A protein surface crowded with arginine and lysine asks a binder to pair with flexible positive side chains while also covering the nonpolar patches between them. The site considered here, on a plasmid stabilization system protein from Bacteroidota, posed that problem across a mostly helical face. The binder was an antibody Fv. All structures and effects on binding were computed, and none was measured.

Target sequence: MKIVWTKKARERFGEILEYIELKFGSTARRSFITKTKAFTRLLYEFPEIGTLEIPEKKIRGFQITKQTRVFYRLKNDQIILLTFFDSRQDPQKKPQ

Starting Fv: VH: QITLKESGPTLVKPTQTLTLTCTVSGFSLSSSNVHWIRQPPGKALEWLGVISKSGITDYNAAFMSRLTITKDNSKNQVVLTMNNMDPVDTATYYCARTVDPDRPGAYWGQGTLVTVSS VL: DIQMTQSPSSLSASVGDRVTITCKASQDVLVDVAWYQQKPGKAPKLLIYDASIRYTGVPDRFSGSGYGTDFTFTISSLQPEDIATYFCQQYNERSWTFGQGTKLEIK

Predicted starting complex, target first:
């Protein structure tokens, strides 16, 4: 299986990196990168590890940190990262 | 201690086939990927290809018609074969180890200079 | 192929100076950028990976930052032993590509 990042997932990841560095500094940014990479390695081995949150759209979620959740879908032998949501931001930006 | 060492001829004539051997120590070829990279004198590094821990190969499209990477896990050897050498292929050739596909090479051999000349 | 455009091609600085080198990727590579040091006649030595993470044993004066297409490598206080050529590399795709390098000299 391949992991594919949508445009929205790439944009949100970048926004979260910038937010974390501004608010919490470079060490926190590096830690978040490490945890995200650990998740993608785990996801490659266990694609269904995330909680099925929107069953009709087959959208799964996984908590990368206390504050950040990633949302993804399995389709056509691909793992498609859809978006990231940080709970310190507006809750209405969470996928529905 | 993890080491990689490239060996083979240092001078090759145009049209000849180059064969280089990367001999590894301190890790198993069944648990790591090995890459070949070259550096023409004074120029940027060029990735040539990789052989995975499971023996799957992938090659730079610019070289794939001339290039074969094989390995023998029991001999701790990875072999690069490059056909139809030309003077522009003069470079220092390196092998490098990676464990995960999403990481860059942390362990490199010392490199071997191969000169292609009449 | 993803092109890595590195600048400047050469740089001269004094001991103690802050040195900055940049790399631009031709497409989004997320954080999948490494920085290497290479001294004459030697193999590249990994300094930074995942844009900003120092490899084991690398001194604190070396740092990196960036995301997407724009990446920066910094030496906070240049030391005499830092004379070398520095390269960026992307590994977002299996076909690795490298910048042409920055030759760093001490004034």
């Amino acid at each position: 299986m391949k992991i594919v990042w949508t445009k929205k997932a790439r944009e949100r990841f970048g926004e979260i990196l910038e937010y974390i560095e501004l608010k919490f500094g470079s060490t926190a940014r590096r830690s978040f990168i490490t945890k995200t990479k650990a998740f993608t390695r785990l996801l490659y081995e266990f694609p269904e590890i995330g909680t099925l949150e929107i069953p009709e759209k087959k959208i799964r979620g996984f908590q990368i940190t206390k504050q950040t959740r990633v949302f993804y879908r399995l389709k056509n032998d691909q793992i498609i990262l859809l978006t990231f949501f940080d709970s310190r931001q507006d809750p209405q930006k969470k996928p529905q | 201690q993890i080491t990689l060492k490239e060996s083979g001829p240092t001078l090759v004539k145009p049209t000849q086939t180059l064969t280089l051997t990367c001999t590894v120590s301190g890790f198993s070829l069944s648990s790591s990927n090995v890459h070949w990279i070259r550096q023409p004198p004074g120029k940027a590094l060029e990735w040539l290809g990789v052989i995975s821990k499971s023996g799957i190969t992938d090659y730079n499209a610019a070289f794939m018609s001339r290039l074969t990477i094989t390995k023998d896990n029991s001999k701790n050897q990875v072999v690069l074969t490059m056909n139809n050498m030309d003077p522009v292929d003069t470079a220092t050739y390196y092998c490098a180890r990676t464990v995960d596909p999403d990481r860059p090479g942390a362990y490199w051999g010392q490199g071997t200079l191969v000169t292609v000349s009449s | 192929d993803i092109q890595m455009t590195q600048s400047p091609s050469s740089l001269s600085a004094s001991v103690g100076d802050r040195v900055t080198i940049t790399c631009k990727a031709s497409q989004d590579v997320l954080v999948d950028v490494a920085w290497y040091q290479q001294k004459p006649g030697k193999a590249p030595k990994l300094l930074i990976y995942d844009a900003s993470i120092r490899y084991t044993g690398v001194p604190d004066r070396f740092s990196g930052s960036g995301y997407g297409t724009d990446f920066t490598f910094t030496i906070s206080s240049l030391q005499p032993e830092d004379i070398a050529t520095y390269f960026c590399q992307q590994y977002n795709e299996r076909s690795w590509t490298f910048g042409q390098g920055t030759k760093l000299e001490i004034k």

Binder residues carry H: for the heavy chain or L: for the light chain, and target residues have no prefix. Numbering is sequential along each chain and follows no antibody scheme. Each variant was made from and compared with the template, meaning the best design up to that point.

In the starting model, L:Asp28 formed a salt bridge with Arg10, L:Asp32 and L:Asp50 with Lys37, and H:Asp100 and H:Asp102 with Arg41. Around these pairs, L:Leu30, L:Val31, L:Ser52, L:Ile53 and the framework residue L:Tyr67 lay against the target.

## H:Arg103→Asn

With H:Arg103→Asn, the Fv was predicted to bind about as well as before. The arginine, in CDR-H3, had placed its positive charge near Arg41, whereas asparagine only grazed that residue, and H:Pro101 gained a contact with Tyr44. Relieving the apparent repulsion brought no net benefit, so the starting design remained the template.

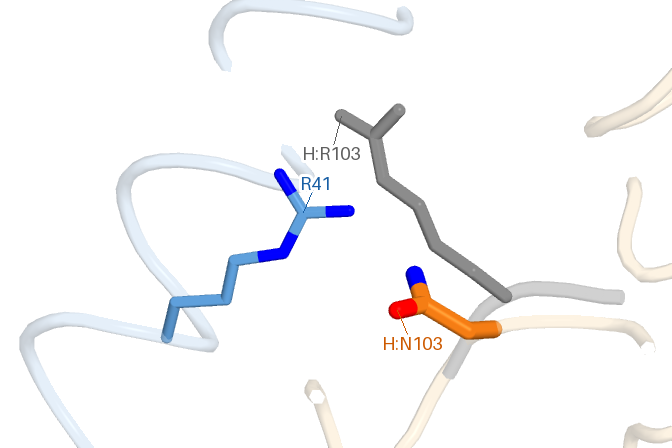
H:Arg103→Asn beside Arg41, with the old side chain in gray, the new one in orange and the target residue in blue. In every panel, a dashed line is a polar contact in that particular model; the discussion ignores those that don't recur across predictions.

## L:Leu30→Phe

The L:Leu30→Phe variant was modelled as associating far less readily than the template and was dropped. In CDR-L1, the leucine had rested against Trp5 and Arg10. With phenylalanine, the Fv could not be placed reliably on the target. A larger, rigid ring may not fit a space that suited a branched aliphatic side chain.

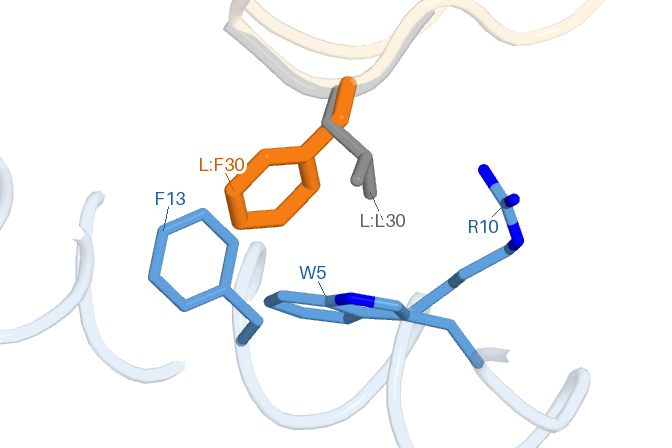
L:Leu30→Phe laid onto the template's pose, with Trp5, Arg10 and Phe13.

## H:Ser52→Leu

The H:Ser52→Leu variant seemed, in the prediction, to bind more strongly than the template, and it took over that role. Neither side chain at this CDR-H2 position made a consistent contact with the target. Elsewhere, H:Asp102 gained a backbone hydrogen bond to Lys37, and L:Val31 came to lie against Phe13. Leucine may have acted indirectly by settling nearby loops, though the contacts did not show how.

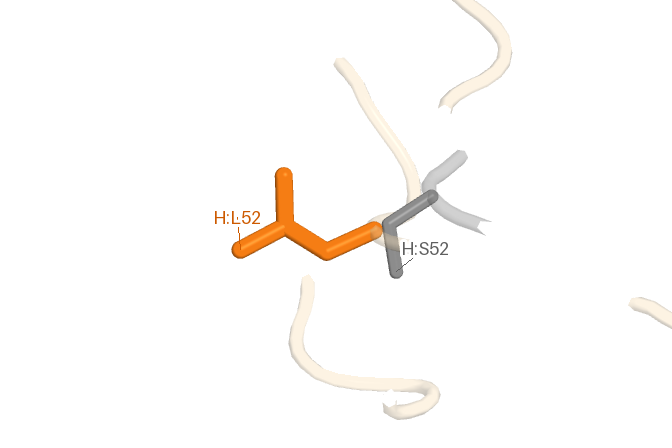
H:Ser52→Leu, with no target residue near enough to be drawn.

## L:Leu30→Asp

As for L:Leu30→Asp, predicted binding ended up far worse, and leucine was kept. Where the template had covered Trp5 and Arg10, the variant gave no dependable complex. Aspartate could in principle pair with the arginine, but it offers little nonpolar surface to a tryptophan. Together with the phenylalanine result, this suggested a need for both hydrophobicity and a particular shape.

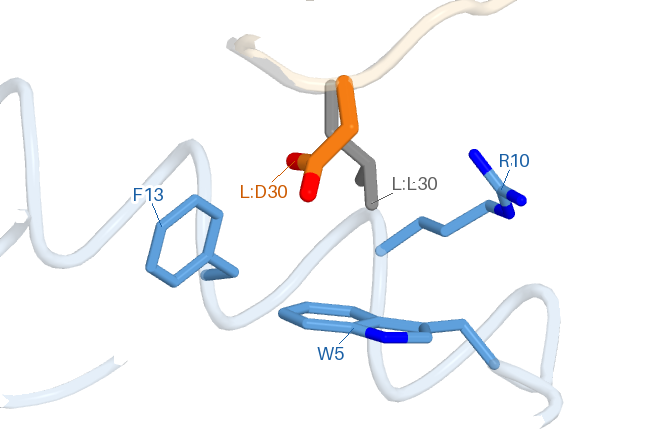
L:Leu30→Asp superimposed on the template's pose, near Trp5, Arg10 and Phe13.

## L:Asp32→Ser

The Fv carrying L:Asp32→Ser was expected to associate much less readily than the template and was set aside. This CDR-L1 aspartate had formed a salt bridge with Lys37, and without it the binding geometry became uncertain. Serine is polar, but being shorter and neutral, it probably could not replace a carboxylate beside the lysine.

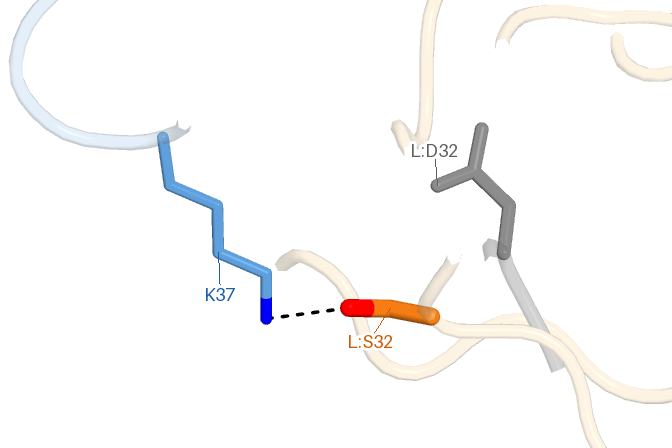
L:Asp32→Ser and the target's Lys37.

## H:Asp102→Asn

H:Asp102→Asn appeared to leave computed binding about as strong as the template's, and it was not adopted. The CDR-H3 aspartate had made a salt bridge with Arg41 and a backbone hydrogen bond to Lys37, while asparagine kept only a marginal contact with Lys37. That a neutral residue of similar size served equally well implied that this salt bridge contributed little overall.

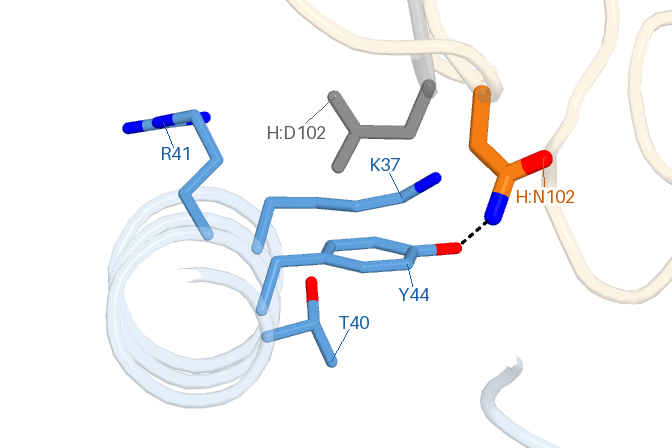
H:Asp102→Asn among Lys37, Thr40, Arg41 and Tyr44.

## H:Asp102→Glu

With H:Asp102→Glu, the binder ended up with about the same predicted affinity, and the template stood. Glutamate preserved the charge but traded the contacts with Lys37 and Arg41 for a hydrogen bond and packing with Tyr44. Its extra methylene presumably let it reach a different partner, in a roughly even exchange.

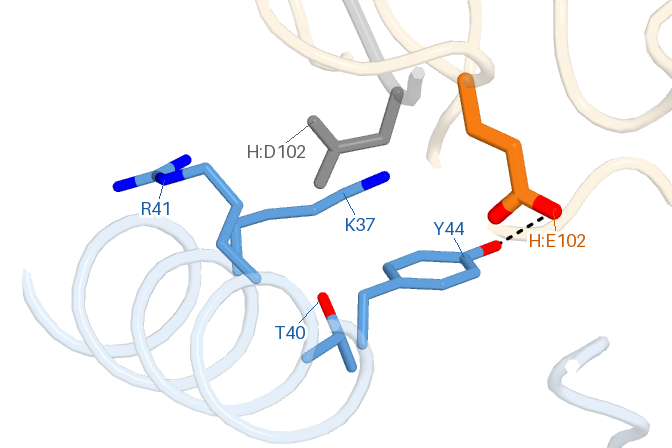
H:Asp102→Glu with Lys37, Thr40, Arg41 and Tyr44.

## H:Arg103→Pro

The H:Arg103→Pro variant was computed to associate far less readily than the template and was discarded. Proline removed the positive charge near Arg41, yet no trustworthy arrangement of the complex emerged. Since asparagine had removed the same charge without harm, the likelier cause lay in the backbone: proline restricts its angles and lacks an amide hydrogen, which could distort CDR-H3.

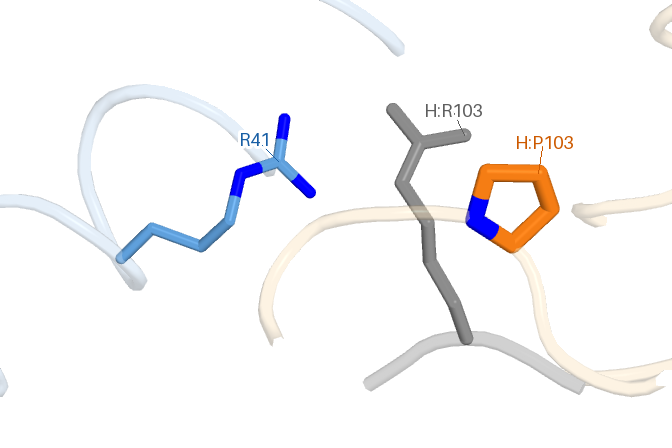
H:Arg103→Pro laid onto the template's pose, next to Arg41.

## L:Asp32→Tyr

In the model, the L:Asp32→Tyr variant seemed to bind much less strongly than the template, so aspartate stayed. The mutation removed a salt bridge to Lys37 and left the Fv without a well-defined position. A large neutral residue had now fared as poorly as a small one, pointing to the missing negative charge as the shared cause.

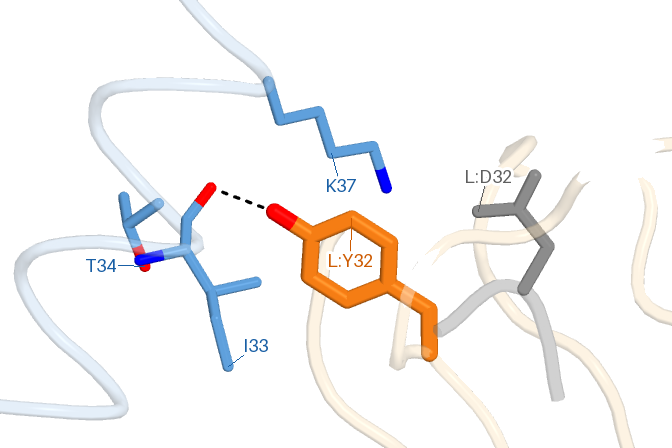
L:Asp32→Tyr near Ile33, Thr34 and Lys37.

## H:Asp102→Tyr

As for H:Asp102→Tyr, the Fv was predicted to bind better, and the mutation joined H:Ser52→Leu in the template. Tyrosine gave up the Arg41 salt bridge and the backbone hydrogen bond to Lys37, settling against Tyr44 instead. H:Asp100 also ceased to pack against Arg41. Glutamate had reached Tyr44 without any gain, so the advantage plausibly came from the broad surface that one aromatic ring offers another.

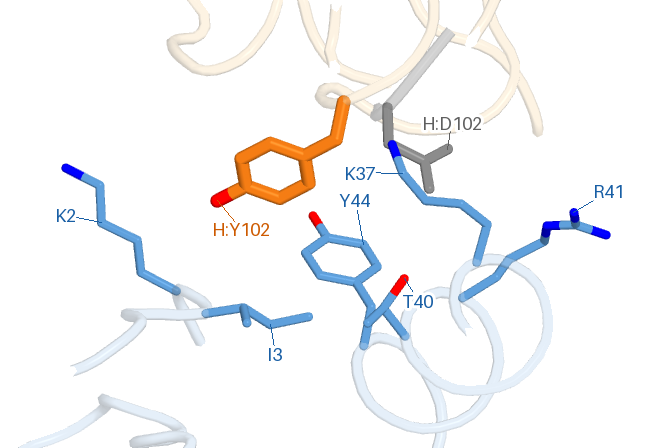
H:Asp102→Tyr with Lys2, Ile3, Lys37, Thr40, Arg41 and Tyr44.

## L:Asp50→Gly

The L:Asp50→Gly variant was predicted to associate far less readily than the template and was not retained. In the template, this CDR-L2 aspartate lay against Ile33 and Lys37 and formed a salt bridge with the lysine. The variant docked differently, with glycine merely brushing Arg10. Losing both charge and packing apparently removed an anchor that had oriented the light chain.

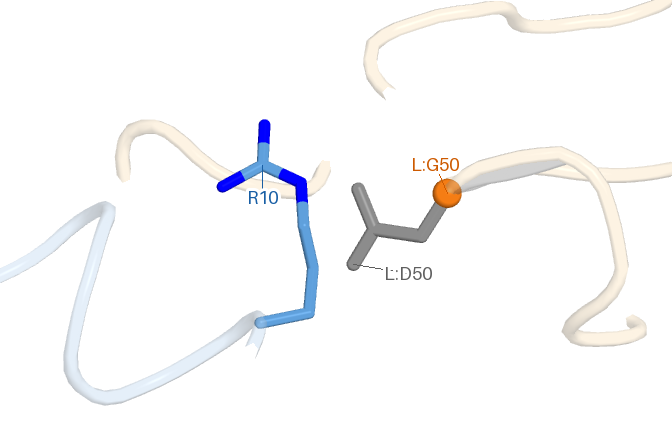
L:Asp50→Gly near Arg10, with the template laid onto the variant's pose.

## H:Asp100→Gln

The H:Asp100→Gln variant appeared in the calculation to bind much more weakly, leaving the template unchanged. By this stage the CDR-H3 aspartate made only a glancing contact with Arg41, yet glutamine yielded no reliable complex. The contacts did not explain so large a loss. Aspartate may have supported the loop's shape or offset nearby positive charge.

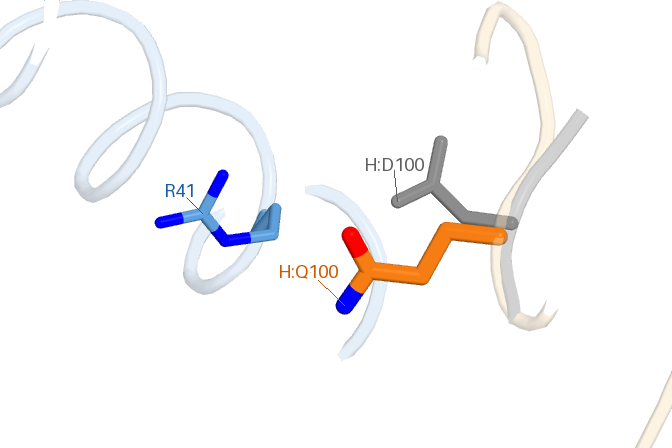
H:Asp100→Gln and the target's Arg41.

## H:Pro101→Asn

With H:Pro101→Asn, modelled binding ended up worse, and proline was retained. The proline ring in CDR-H3 had rested on Tyr44, whereas asparagine found no lasting partner on the target. A salt bridge that the template made between H:Lys53 and Glu45 also disappeared. A more flexible, polar residue probably suited the aromatic surface less well and loosened the neighbouring part of the interface.

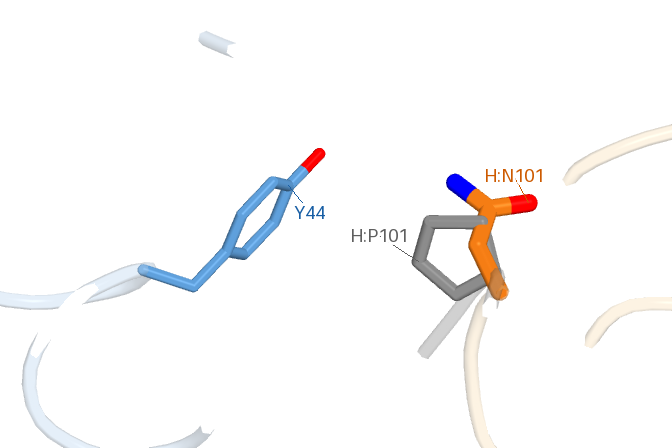
H:Pro101→Asn beside Tyr44.

## H:Arg103→Lys

The H:Arg103→Lys variant was expected to associate less readily than the template and was passed over. Lysine kept a positive charge close to Arg41, as arginine had, but H:Pro101 lost its contact with Tyr44. That same contact had appeared with asparagine at H:103, hinting that this position influenced how the loop sat. Charge alone did not account for the results here.

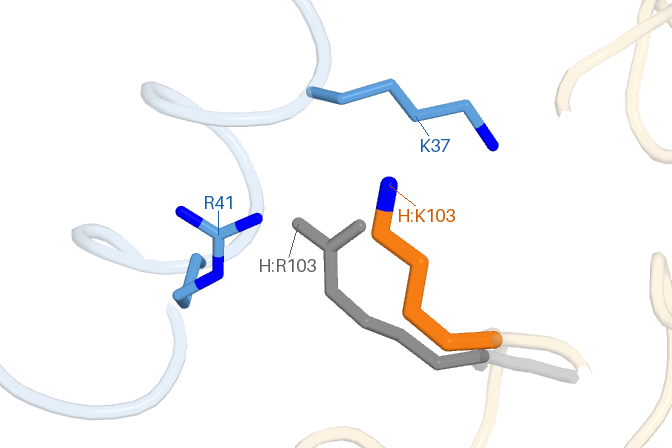
H:Arg103→Lys with Lys37 and Arg41.

## H:Pro101→Gly

It seemed from the prediction that the H:Pro101→Gly variant bound far less strongly than the template, which was kept. Glycine held no stable contact where proline had met Tyr44. The salt bridge from H:Lys53 to Glu45 was lost again, and this time so was the packing of H:Tyr102 against Tyr44. Proline likely both supplied nonpolar surface and stiffened the loop, and glycine can do neither.

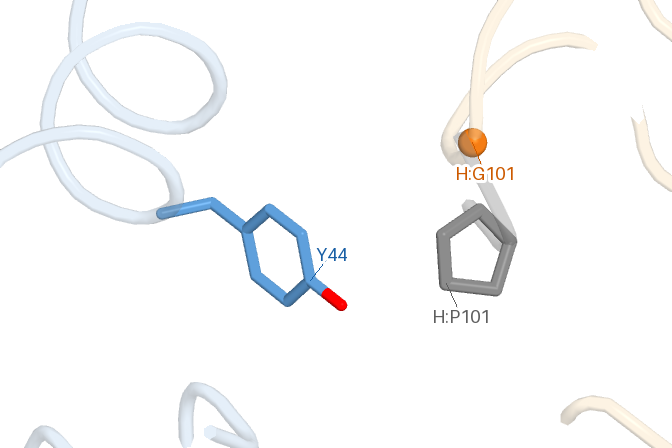
H:Pro101→Gly next to Tyr44.

## L:Asp32→Ser alongside H:Tyr102

As for L:Asp32→Ser, repeated on the template that now carried H:Tyr102, predicted binding again ended up far worse and the mutation was rejected. Without the aspartate's salt bridge to Lys37, the complex once more lacked a dependable geometry. The aromatic contact on the heavy chain evidently could not compensate.

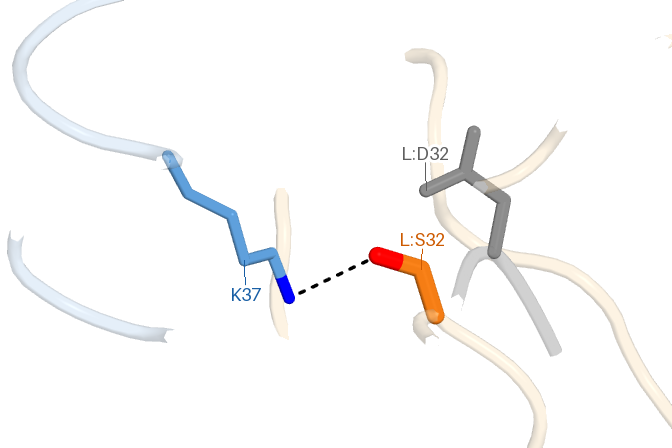
L:Asp32→Ser shown with Lys37.

## L:Ile53→Asp

The L:Ile53→Asp variant was modelled as associating much less readily than the template and was dropped. The CDR-L2 isoleucine had fitted against Arg30 and Thr34, but aspartate scarcely reached either and formed no salt bridge. H:Tyr102 also lost its packing with Tyr44. Arginine and threonine both have nonpolar carbons, and covering these probably mattered more here than supplying an opposite charge.

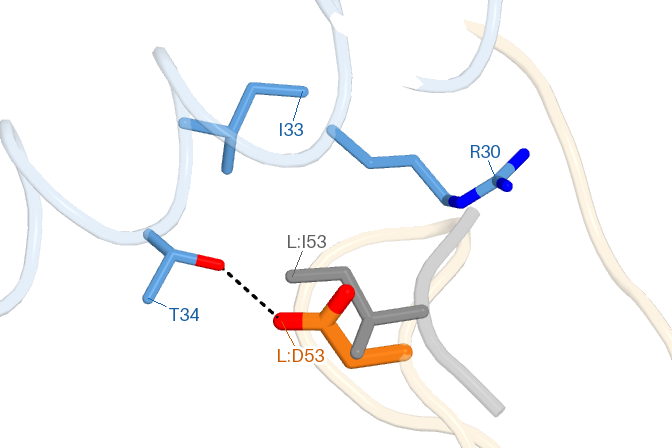
L:Ile53→Asp near Arg30, Ile33 and Thr34.

## L:Asp50→Glu

The L:Asp50→Glu variant appeared, by computation, to bind far less strongly than the template and was not carried forward. Aspartate had nestled against Ile33 and Lys37 while pairing with the lysine, whereas glutamate gave no convincing placement of the Fv. Because the charge was unchanged, the added length was the probable problem. With the glycine result, this suggested that the site needed a carboxylate at aspartate's reach.

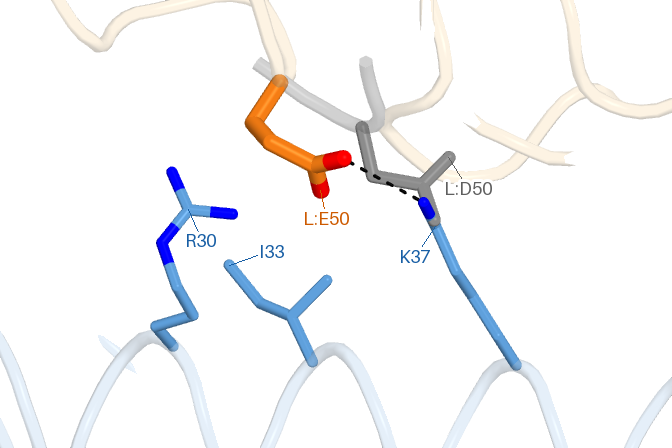
L:Asp50→Glu with Arg30, Ile33 and Lys37.

## The final design and the target's preferences

The best design combined H:Ser52→Leu/H:Asp102→Tyr with an unchanged light chain. It was predicted to bind better than the starting Fv, and its interface was modelled with confidence.

Final Fv: VH: QITLKESGPTLVKPTQTLTLTCTVSGFSLSSSNVHWIRQPPGKALEWLGVILKSGITDYNAAFMSRLTITKDNSKNQVVLTMNNMDPVDTATYYCARTVDPYRPGAYWGQGTLVTVSS VL: DIQMTQSPSSLSASVGDRVTITCKASQDVLVDVAWYQQKPGKAPKLLIYDASIRYTGVPDRFSGSGYGTDFTFTISSLQPEDIATYFCQQYNERSWTFGQGTKLEIK

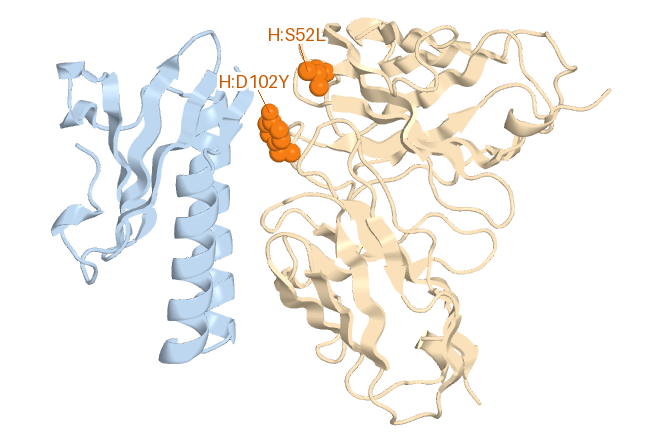
The whole final complex, with the target in pale blue, the binder in pale orange and the side chains of H:Leu52 and H:Tyr102 as orange spheres.

On the light chain, the predictions favored aspartates at L:32 and L:50 to hold Lys37, and branched aliphatic residues at L:30, against Trp5 and Arg10, and at L:53, against Arg30 and Thr34. Other modelled contacts went untested by mutation: L:Asp28 with Arg10, L:Val31 with Phe13 and Ile33, L:Ser52 with Arg30, L:Gly66 with Arg29, and L:Tyr67 with Arg10, Phe13, Gly14 and Leu17.

On the heavy chain, they favored proline at H:101 and tyrosine at H:102, both against Tyr44, with H:Lys53 paired to Glu45 nearby. Leucine at H:52 and aspartate at H:100 were preferred despite little or no direct contact, and H:103 accepted arginine or, in the starting design, asparagine.

The predictions argued against neutralizing either partner of Lys37, lengthening L:Asp50, enlarging L:Leu30 to an aromatic ring, or replacing a hydrophobic residue with an acid merely because a target arginine lay close. In CDR-H3, they disfavored glutamine at H:100, loss of the proline at H:101, and proline or lysine at H:103.